Target, the putative Se/S carrier protein-like domain-containing protein from Bacillota: MTEKYPFFMITFPSVHHALRFESRMKGSGTSFQLVPVPREISSSCGVAAKVTATSERALIDTVEKVGVEYDSIYLYQSPKEKPRLLKRVE

Starting nanobody, numbered sequentially along the chain: QVQLVESGGGVVQPGRSLRLSCAASGFTDSIDYMGWYRQAPGKQRELVARITPRGSSINYADSVKGRFTISRDNSKNTMYLQMNSLKPEDTAVYYCAADVWLTVYDSKIYWGQGTQVTVSS

A model of the two together, with the target as the first chain:
């Protein structure tokens, strides 16, 4: 097992949103990467941000400072559990 | 084509509330965020609050956090700033703004005309 848990997955309205998120995140010091959207997640575009953060609050604070529109945030706690939906923008 | 029209400014006593409105028109799906800025005499224009079009991300200046609330009414294409517990230091011209994408990395800010808020005894 090489995947580090827990991590968060953020989905976006478009690839353009994901790229802008990436650009602003590079200045934040938070570990992240853009990845293909996992099959178990529904998303408007095929790219999501995988983010490692110390807590849900720390993640949300970072995302709000980045200020890019997103669709949803999921928590991946372990490889055996389904991801948990933390927030969906309606 | 792009238009931002503010309203709701005025003169109020410290501790009271005001609600600013900004009606937006002529925008496309390329809005990055909308927000409120303010400028006091002799000072630089500063961000007060901003909100993404669907409200997923909201950010406040530290000086207004907990007192001001930004929101949107999608049915009216209108953004609001609820300003509670107003202080003399909040006195400024308040500008509605929209940051519109030009590219993934570049954008342009459009401004309203501004509305005066004065907090004094």
């Amino acid at each position: 097992m090489t995947e580090k848990y827990p991590f968060f997955m953020i989905t976006f309205p478009s690839v353009h949103h994901a790229l802008r998120f990436e650009s602003r995140m590079k200045g934040s010091g938070t570990s992240f990467q853009l990845v293909p959207v996992p099959r178990e997640i529904s998303s408007s575009c095929g790219v999501a941000a995988k983010v490692t953060a110390t807590s849900e609050r720390a993640l949300i604070d970072t995302v709000e400072k980045v200020g890019v529109e997103y669709d949803s945030i999921y928590l991946y706690q372990s490889p055996k559990e389904k991801p948990r939906l933390l927030k969906r923008v309606e | 084509q792009v238009q931002l029209v503010e309203s709701g400014g005025g003169v109020v006593q410290p501790g009271r509330s005001l609600r600013l409105s900004c009606a937006a028109s002529g925008f496309t799906d390329s809005i990055d965020y909308m927000g409120w800025y303010r400028q006091a005499p002799g000072k630089q224009r500063e961000l007060v609050a901003r909100i993404t079009p669907r409200g997923s991300s909201i950010n406040y200046a530290d000086s207004v956090k907990g007192r001001f609330t930004i929101s949107r009414d999608n049915s009216k294409n209108t953004m609001y700033l609820q300003m509670n517990s107003l202080k003399p230091e909040d006195t400024a011209v308040y500008y509605c703004a929209a940051d519109v994408w030009l590219t993934v990395y570049d954008s342009k800010i459009y401004w309203g005309q501004g509305t005066q808020v004065t907090v004094s005894s």

All structures and binding effects here are predictions from modelled interfaces, not measurements.

## Mutant 1

N59→W, in the binder's CDR2, ranks better than the starting design. Like the asparagine, the tryptophan only grazes target E64 and K65, while binder R50 gains a hydrogen bond to the backbone of target E64. The larger ring may help settle the binder against this helix end. This mutant becomes the parent.

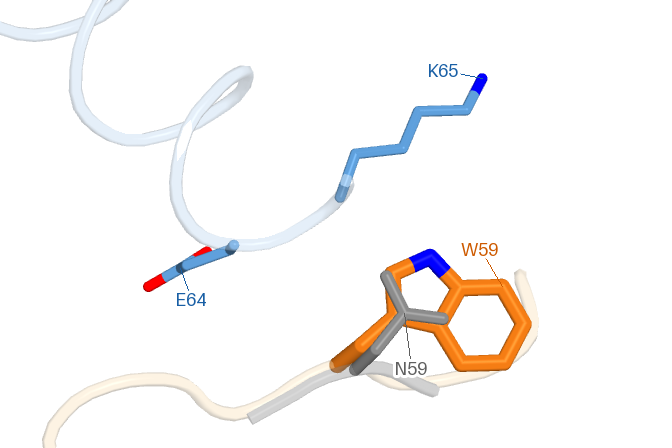
N59→W beside target E64 and K65, with the old side chain gray, the new one orange and target residues blue. These views use one predicted model apiece and draw its polar contacts as dashes; the text goes by what most predictions agree on, which may be fewer bonds.

## Mutant 2

With R50→Y in CDR2, predicted affinity falls sharply. The parent's arginine hydrogen-bonds to the backbone of target E64 and K65, whereas the mutant cannot be placed reliably on the target. Carbonyls exposed at a helix end suit a flexible, positively charged donor, which tyrosine probably imitates poorly. The parent keeps R50.

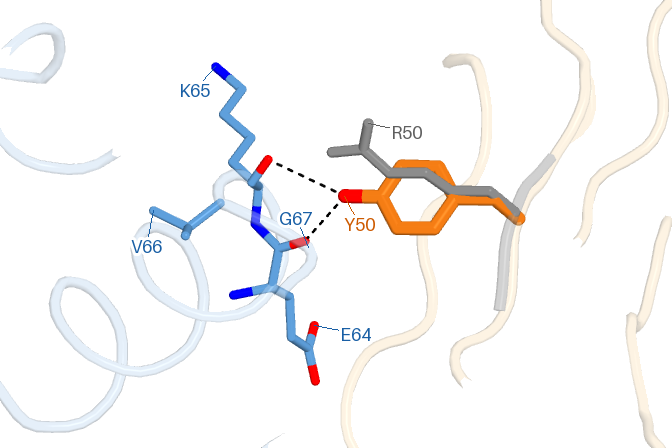
R50→Y with target E64, K65, V66 and G67.

## Mutant 3

D32→S and Y33→W, both in CDR1, are together predicted to be beneficial. The aspartate lies against target R20 and forms salt bridges with R20 and R24, while the serine only brushes R20 and G67. Binder Y33 has no consistent contact, and W33 lightly meets target R24 and G67. The salt bridges appear dispensable in this pairing, but such faint new contacts do not explain the gain, and neither substitution can be credited alone. Both are carried forward.

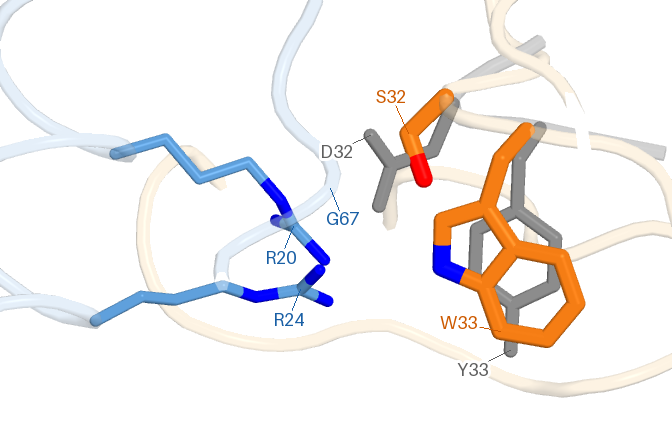
D32→S and Y33→W near target R20, R24 and G67.

## Mutant 4

S56→R in CDR2 is predicted to destabilize the complex severely. The serine's backbone hydrogen-bonds to target E69, Y70 and K87, its hydroxyl bonds to E69 and the Y70 backbone, and it nestles against Y70 and V89. The mutant has no dependable binding pose. Despite the acidic target residues nearby, arginine is probably too bulky where the chains approach so closely. S56 stays.

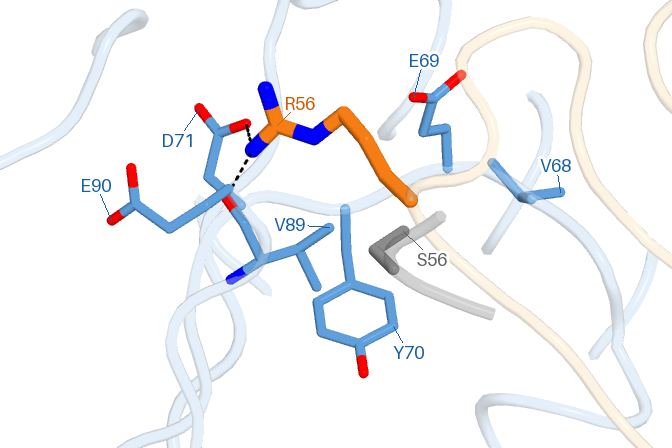
S56→R among target E69, Y70, D71 and V89.

## Mutant 5

Combining S56→R with W101→N in CDR3 ranks far worse than the parent. Along with the serine's hydroxyl, this removes an indole that rests on target H16, H17 and R20, and no convincing complex emerges. Since S56→R alone is already very unfavorable, the cost of losing the tryptophan is unknown. Neither substitution is kept.

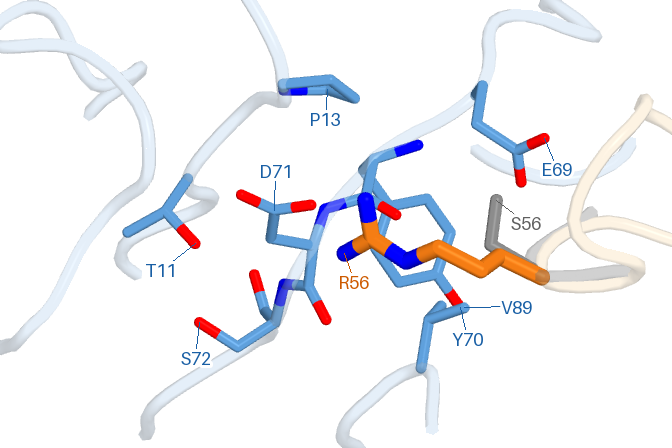
S56→R laid onto the parent's pose, near target P13, E69, Y70, D71 and V89.

## Mutant 6

The mutant carrying T52→S in CDR2 and Y105→F in CDR3 is predicted to bind much worse. In the parent, T52 fits against target V68 and E69 and hydrogen-bonds to E69, while Y105 leans on target S23. The mutant loses only a methyl and a hydroxyl, yet its placement becomes uncertain. The threonine methyl may supply packing and orient the neighboring hydroxyl, but either substitution could be responsible. The parent stands.

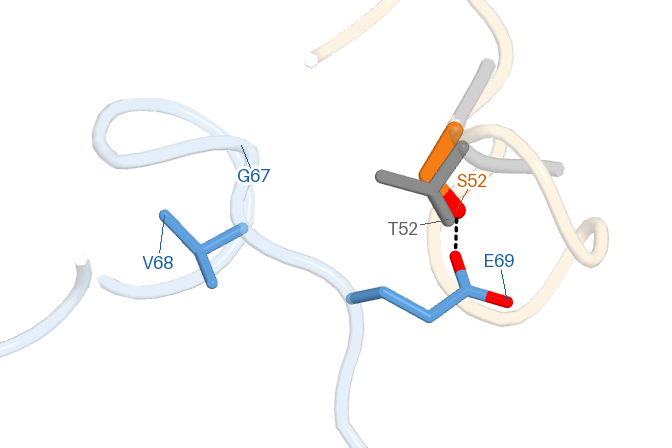
T52→S beside target G67, V68 and E69.

## Mutant 7

The reversion W59→N is predicted to be deleterious. In the current parent the tryptophan lies against target E64, whereas asparagine only skims E64 and K65. Binder S57 also loses its hydrogen bond to the target V63 backbone, and binder W101 trades target H16 and H17 for R24. These wider shifts suggest that the ring helps set the binder's orientation. W59 is retained.

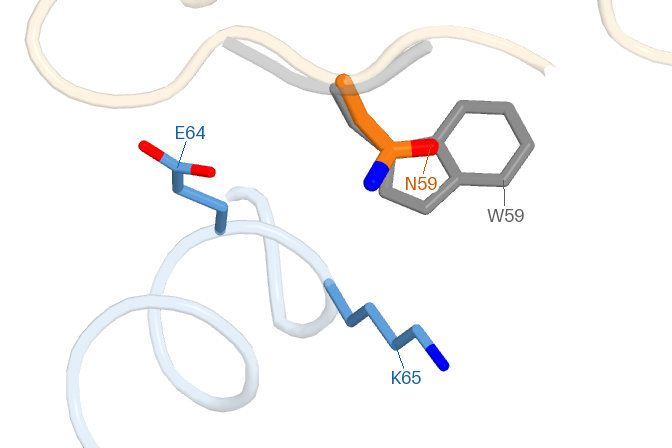
W59→N with target E64 and K65.

## Mutant 8

R50→N ranks far worse than the parent. It removes a positive charge close to target R24, but also the side chain that bonds to the backbone of target E64 and K65, and the resulting pose is unreliable. Asparagine is probably too short to reach those carbonyls, a loss that seems to outweigh any relief of repulsion. The substitution is dropped.

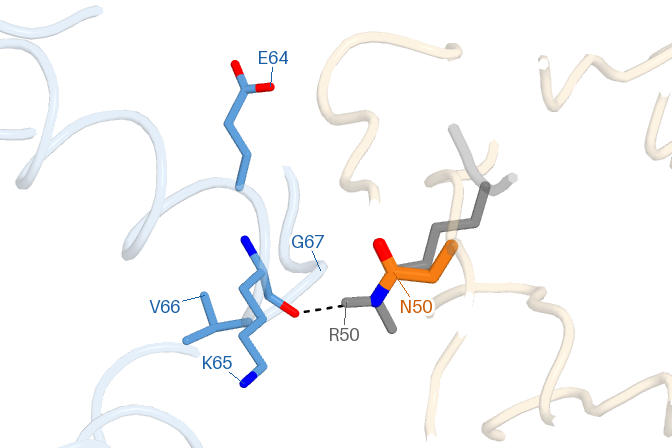
R50→N near target E64, K65, V66 and G67.

## Mutant 9

With D29→S in CDR1 and T103→S in CDR3, predicted affinity rises. Binder position 29 has no lasting target contact before or after. At 103, threonine's marginal contact with target R20 gives way to a hydrogen bond from the serine's backbone. Removing the branched side chain may let the loop turn toward R20, although a contribution from the lost charge at 29 cannot be excluded. Both substitutions enter the parent.

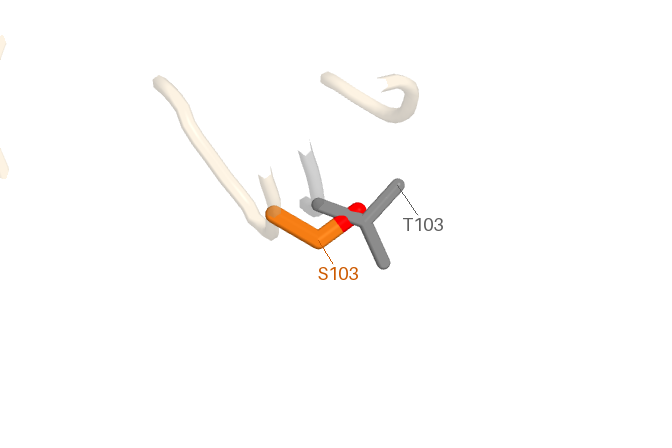
T103→S, with no target residue close enough to be drawn.

## Mutant 10

Y105→N is predicted to bind worse than the new parent. Tyrosine covers target L19 and S23, while asparagine hydrogen-bonds to S23 and gives up that packing. On this helix face, a broad ring shielding the leucine seems worth more than an added polar bond. Y105 stays.

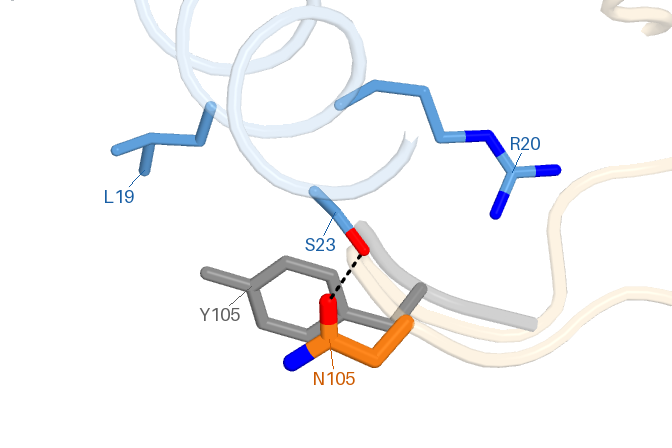
Y105→N beside target L19, R20 and S23.

## Mutant 11

T52→V with D106→N in CDR3 is predicted to be strongly deleterious. Valine keeps threonine's shape but lacks the hydroxyl that bonds to target E69. Binder D106 bonds to target R20 through its backbone, which asparagine could preserve, though without a negative charge to complement the arginine. The mutant has no well-defined pose, and the two effects cannot be separated. Both substitutions are discarded.

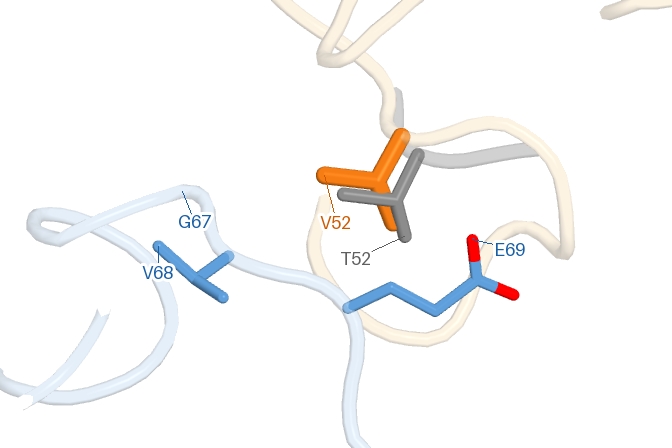
T52→V with target G67, V68 and E69.

## Mutant 12

R54→E in CDR2 and S103→Q together rank far worse. The parent's R54 forms salt bridges with target E69 and D71, lies along E69 and V89, and makes hydrogen bonds with E69 and the Y70 backbone. The mutant does not settle into a credible pose. Glutamate would probably be repelled by this acidic patch, although glutamine may also disturb the backbone bond from binder position 103 to target R20. The parent is unchanged.

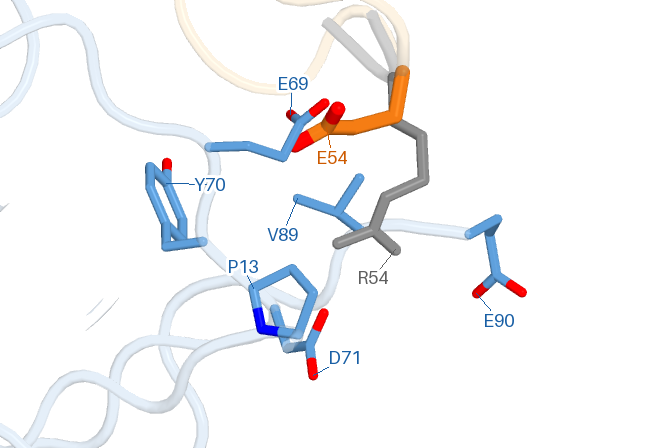
R54→E laid onto the parent's pose, near target E69, Y70, D71 and V89.

## Mutant 13

Pairing R50→Y with T52→K makes predicted affinity fall steeply. The side chains that bond to target E69 and the E64 and K65 backbone are both replaced, and no new contacts can be assigned with confidence. Lysine may crowd target V68 and E69, but R50→Y alone suffices for a large loss. Neither is carried forward.

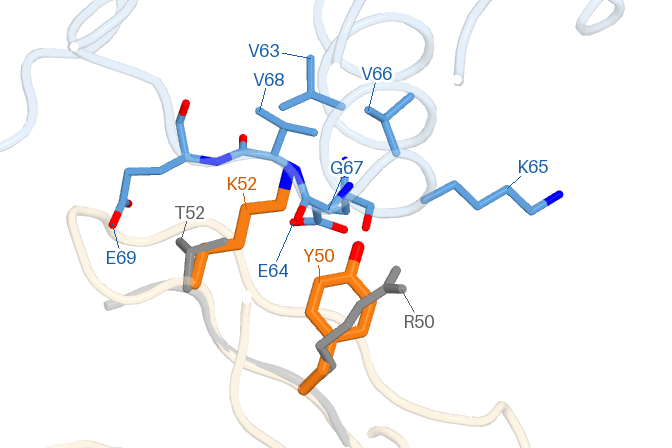
R50→Y and T52→K laid onto the parent's pose, along target V63 through E69.

## Mutant 14

T52→S plus Y105→G is predicted to destabilize the complex greatly. Glycine removes the ring that covers target L19 and S23 and may loosen CDR3, while serine trims the side chain next to target V68 and E69. The binding mode is left unresolved. Both mutants containing T52→S fare poorly, but both also alter Y105, so the cause remains ambiguous. The parent is kept.

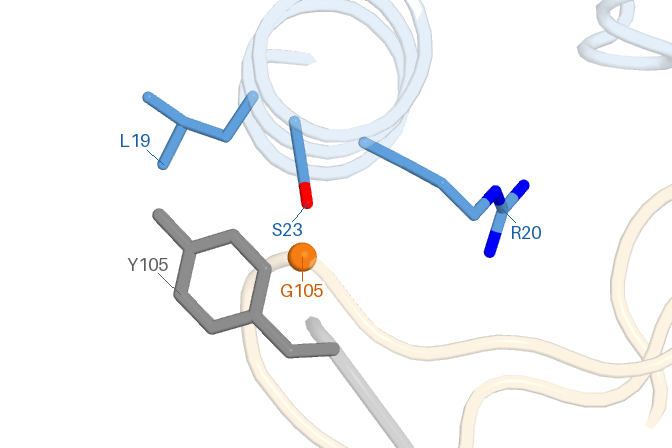
Y105→G near target L19, R20 and S23.

## Mutant 15

S32→Y with R50→Y ranks much worse. Here the new contacts can be read: Y32 rests on target R20, and Y50 bonds to the target E64 and K65 backbone while touching G67. Binder S107 gains a hydrogen bond to target R20, but binder W101 and S103 lose their contacts with that arginine, and binder S57 loses its bond to the target V63 backbone. Tyrosine can therefore reach the helix end, yet the pair seems to upset the fit elsewhere. Both substitutions are dropped.

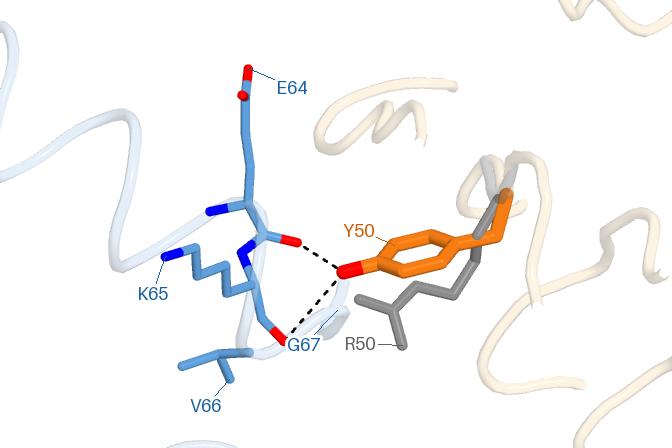
R50→Y beside target E64, K65, V66 and G67.

## Mutant 16

With R54→F and Y105→F, the nanobody is predicted to bind far worse. Phenylalanine at 54 might still cover target V89, but it cannot form arginine's salt bridges with target E69 and D71. At 105 it retains a ring suited to target L19. Chemistry points to position 54 as the larger loss, though there is no trustworthy pose or single substitution to confirm this. The parent remains.

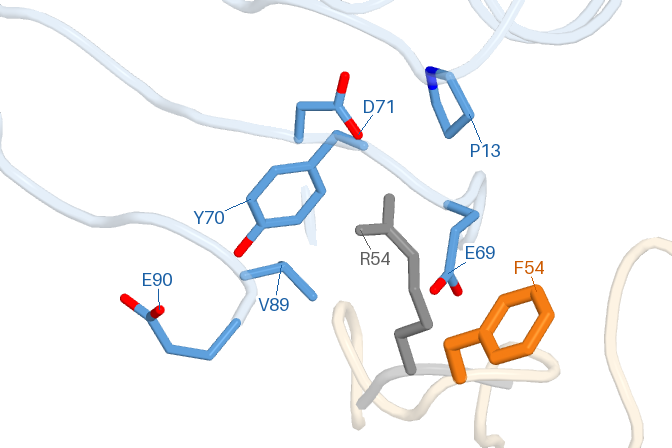
R54→F among target E69, Y70, D71 and V89.

## Mutant 17

R50→K and S56→D are jointly predicted to be highly deleterious. Lysine preserves the charge but lacks the forked group with which arginine can span the target E64 and K65 backbone. Aspartate replaces a hydroxyl bonded to target E69 with a like charge. Either could explain why the modelled complex is so uncertain, and neither is adopted.

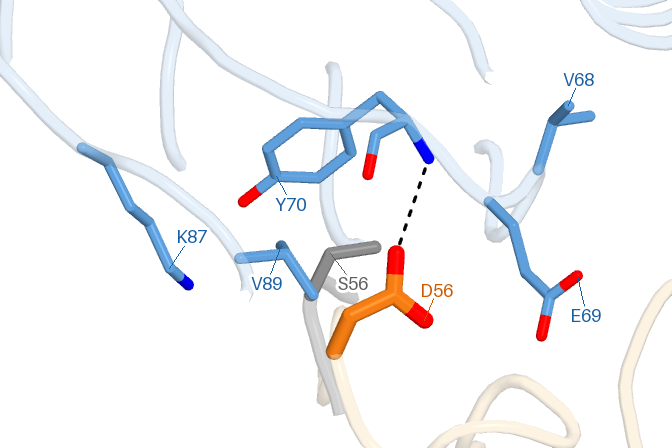
S56→D with target V68, E69, Y70, K87 and V89.

## Final design and target preferences

The best design overall is mutant 9: QVQLVESGGGVVQPGRSLRLSCAASGFTSSISWMGWYRQAPGKQRELVARITPRGSSIWYADSVKGRFTISRDNSKNTMYLQMNSLKPEDTAVYYCAADVWLSVYDSKIYWGQGTQVTVSS

It carries D29→S, D32→S, Y33→W, N59→W and T103→S and ranks far better than the start, with moderate confidence in its predicted interface.

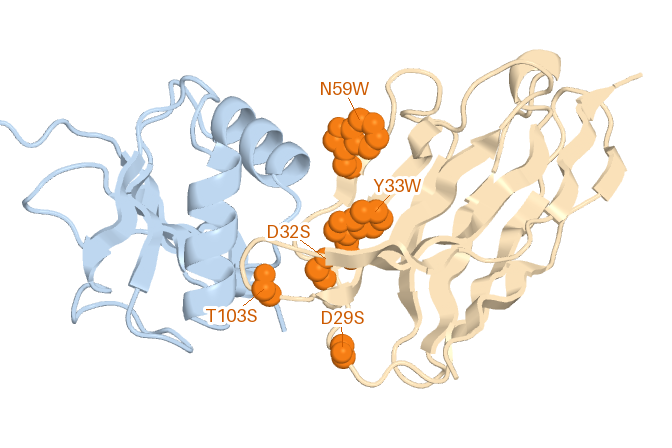
The final complex, with the target pale blue, the binder pale orange and side chains that differ from the start as orange spheres.

The predictions favor a CDR2 fitted closely to the target from V63 to D71. Binder position 50 prefers arginine, which bonds to the backbone of target E64 and K65, and position 59 prefers tryptophan over asparagine against the same residues. A small serine suits position 56, beside target E69, Y70 and V89. Threonine at 52 and arginine at 54 complement target V68, E69 and D71, although their support comes only from paired substitutions.

In CDR3, the favored arrangement surrounds target R20 with a salt bridge from binder D99 and backbone hydrogen bonds from S103, V104 and D106. Binder W101, V104 and Y105 provide aromatic and nonpolar cover for the target helix from H16 to S23. CDR1 appears more adaptable and does not need an acid at 32 when tryptophan occupies 33.

The predictions argue against replacing binder R50, putting a bulky residue at 56, or trading the ring at 105 for a small polar group. More tentatively, they disfavor altering binder T52 or R54 and placing acidic side chains near target E69 and D71.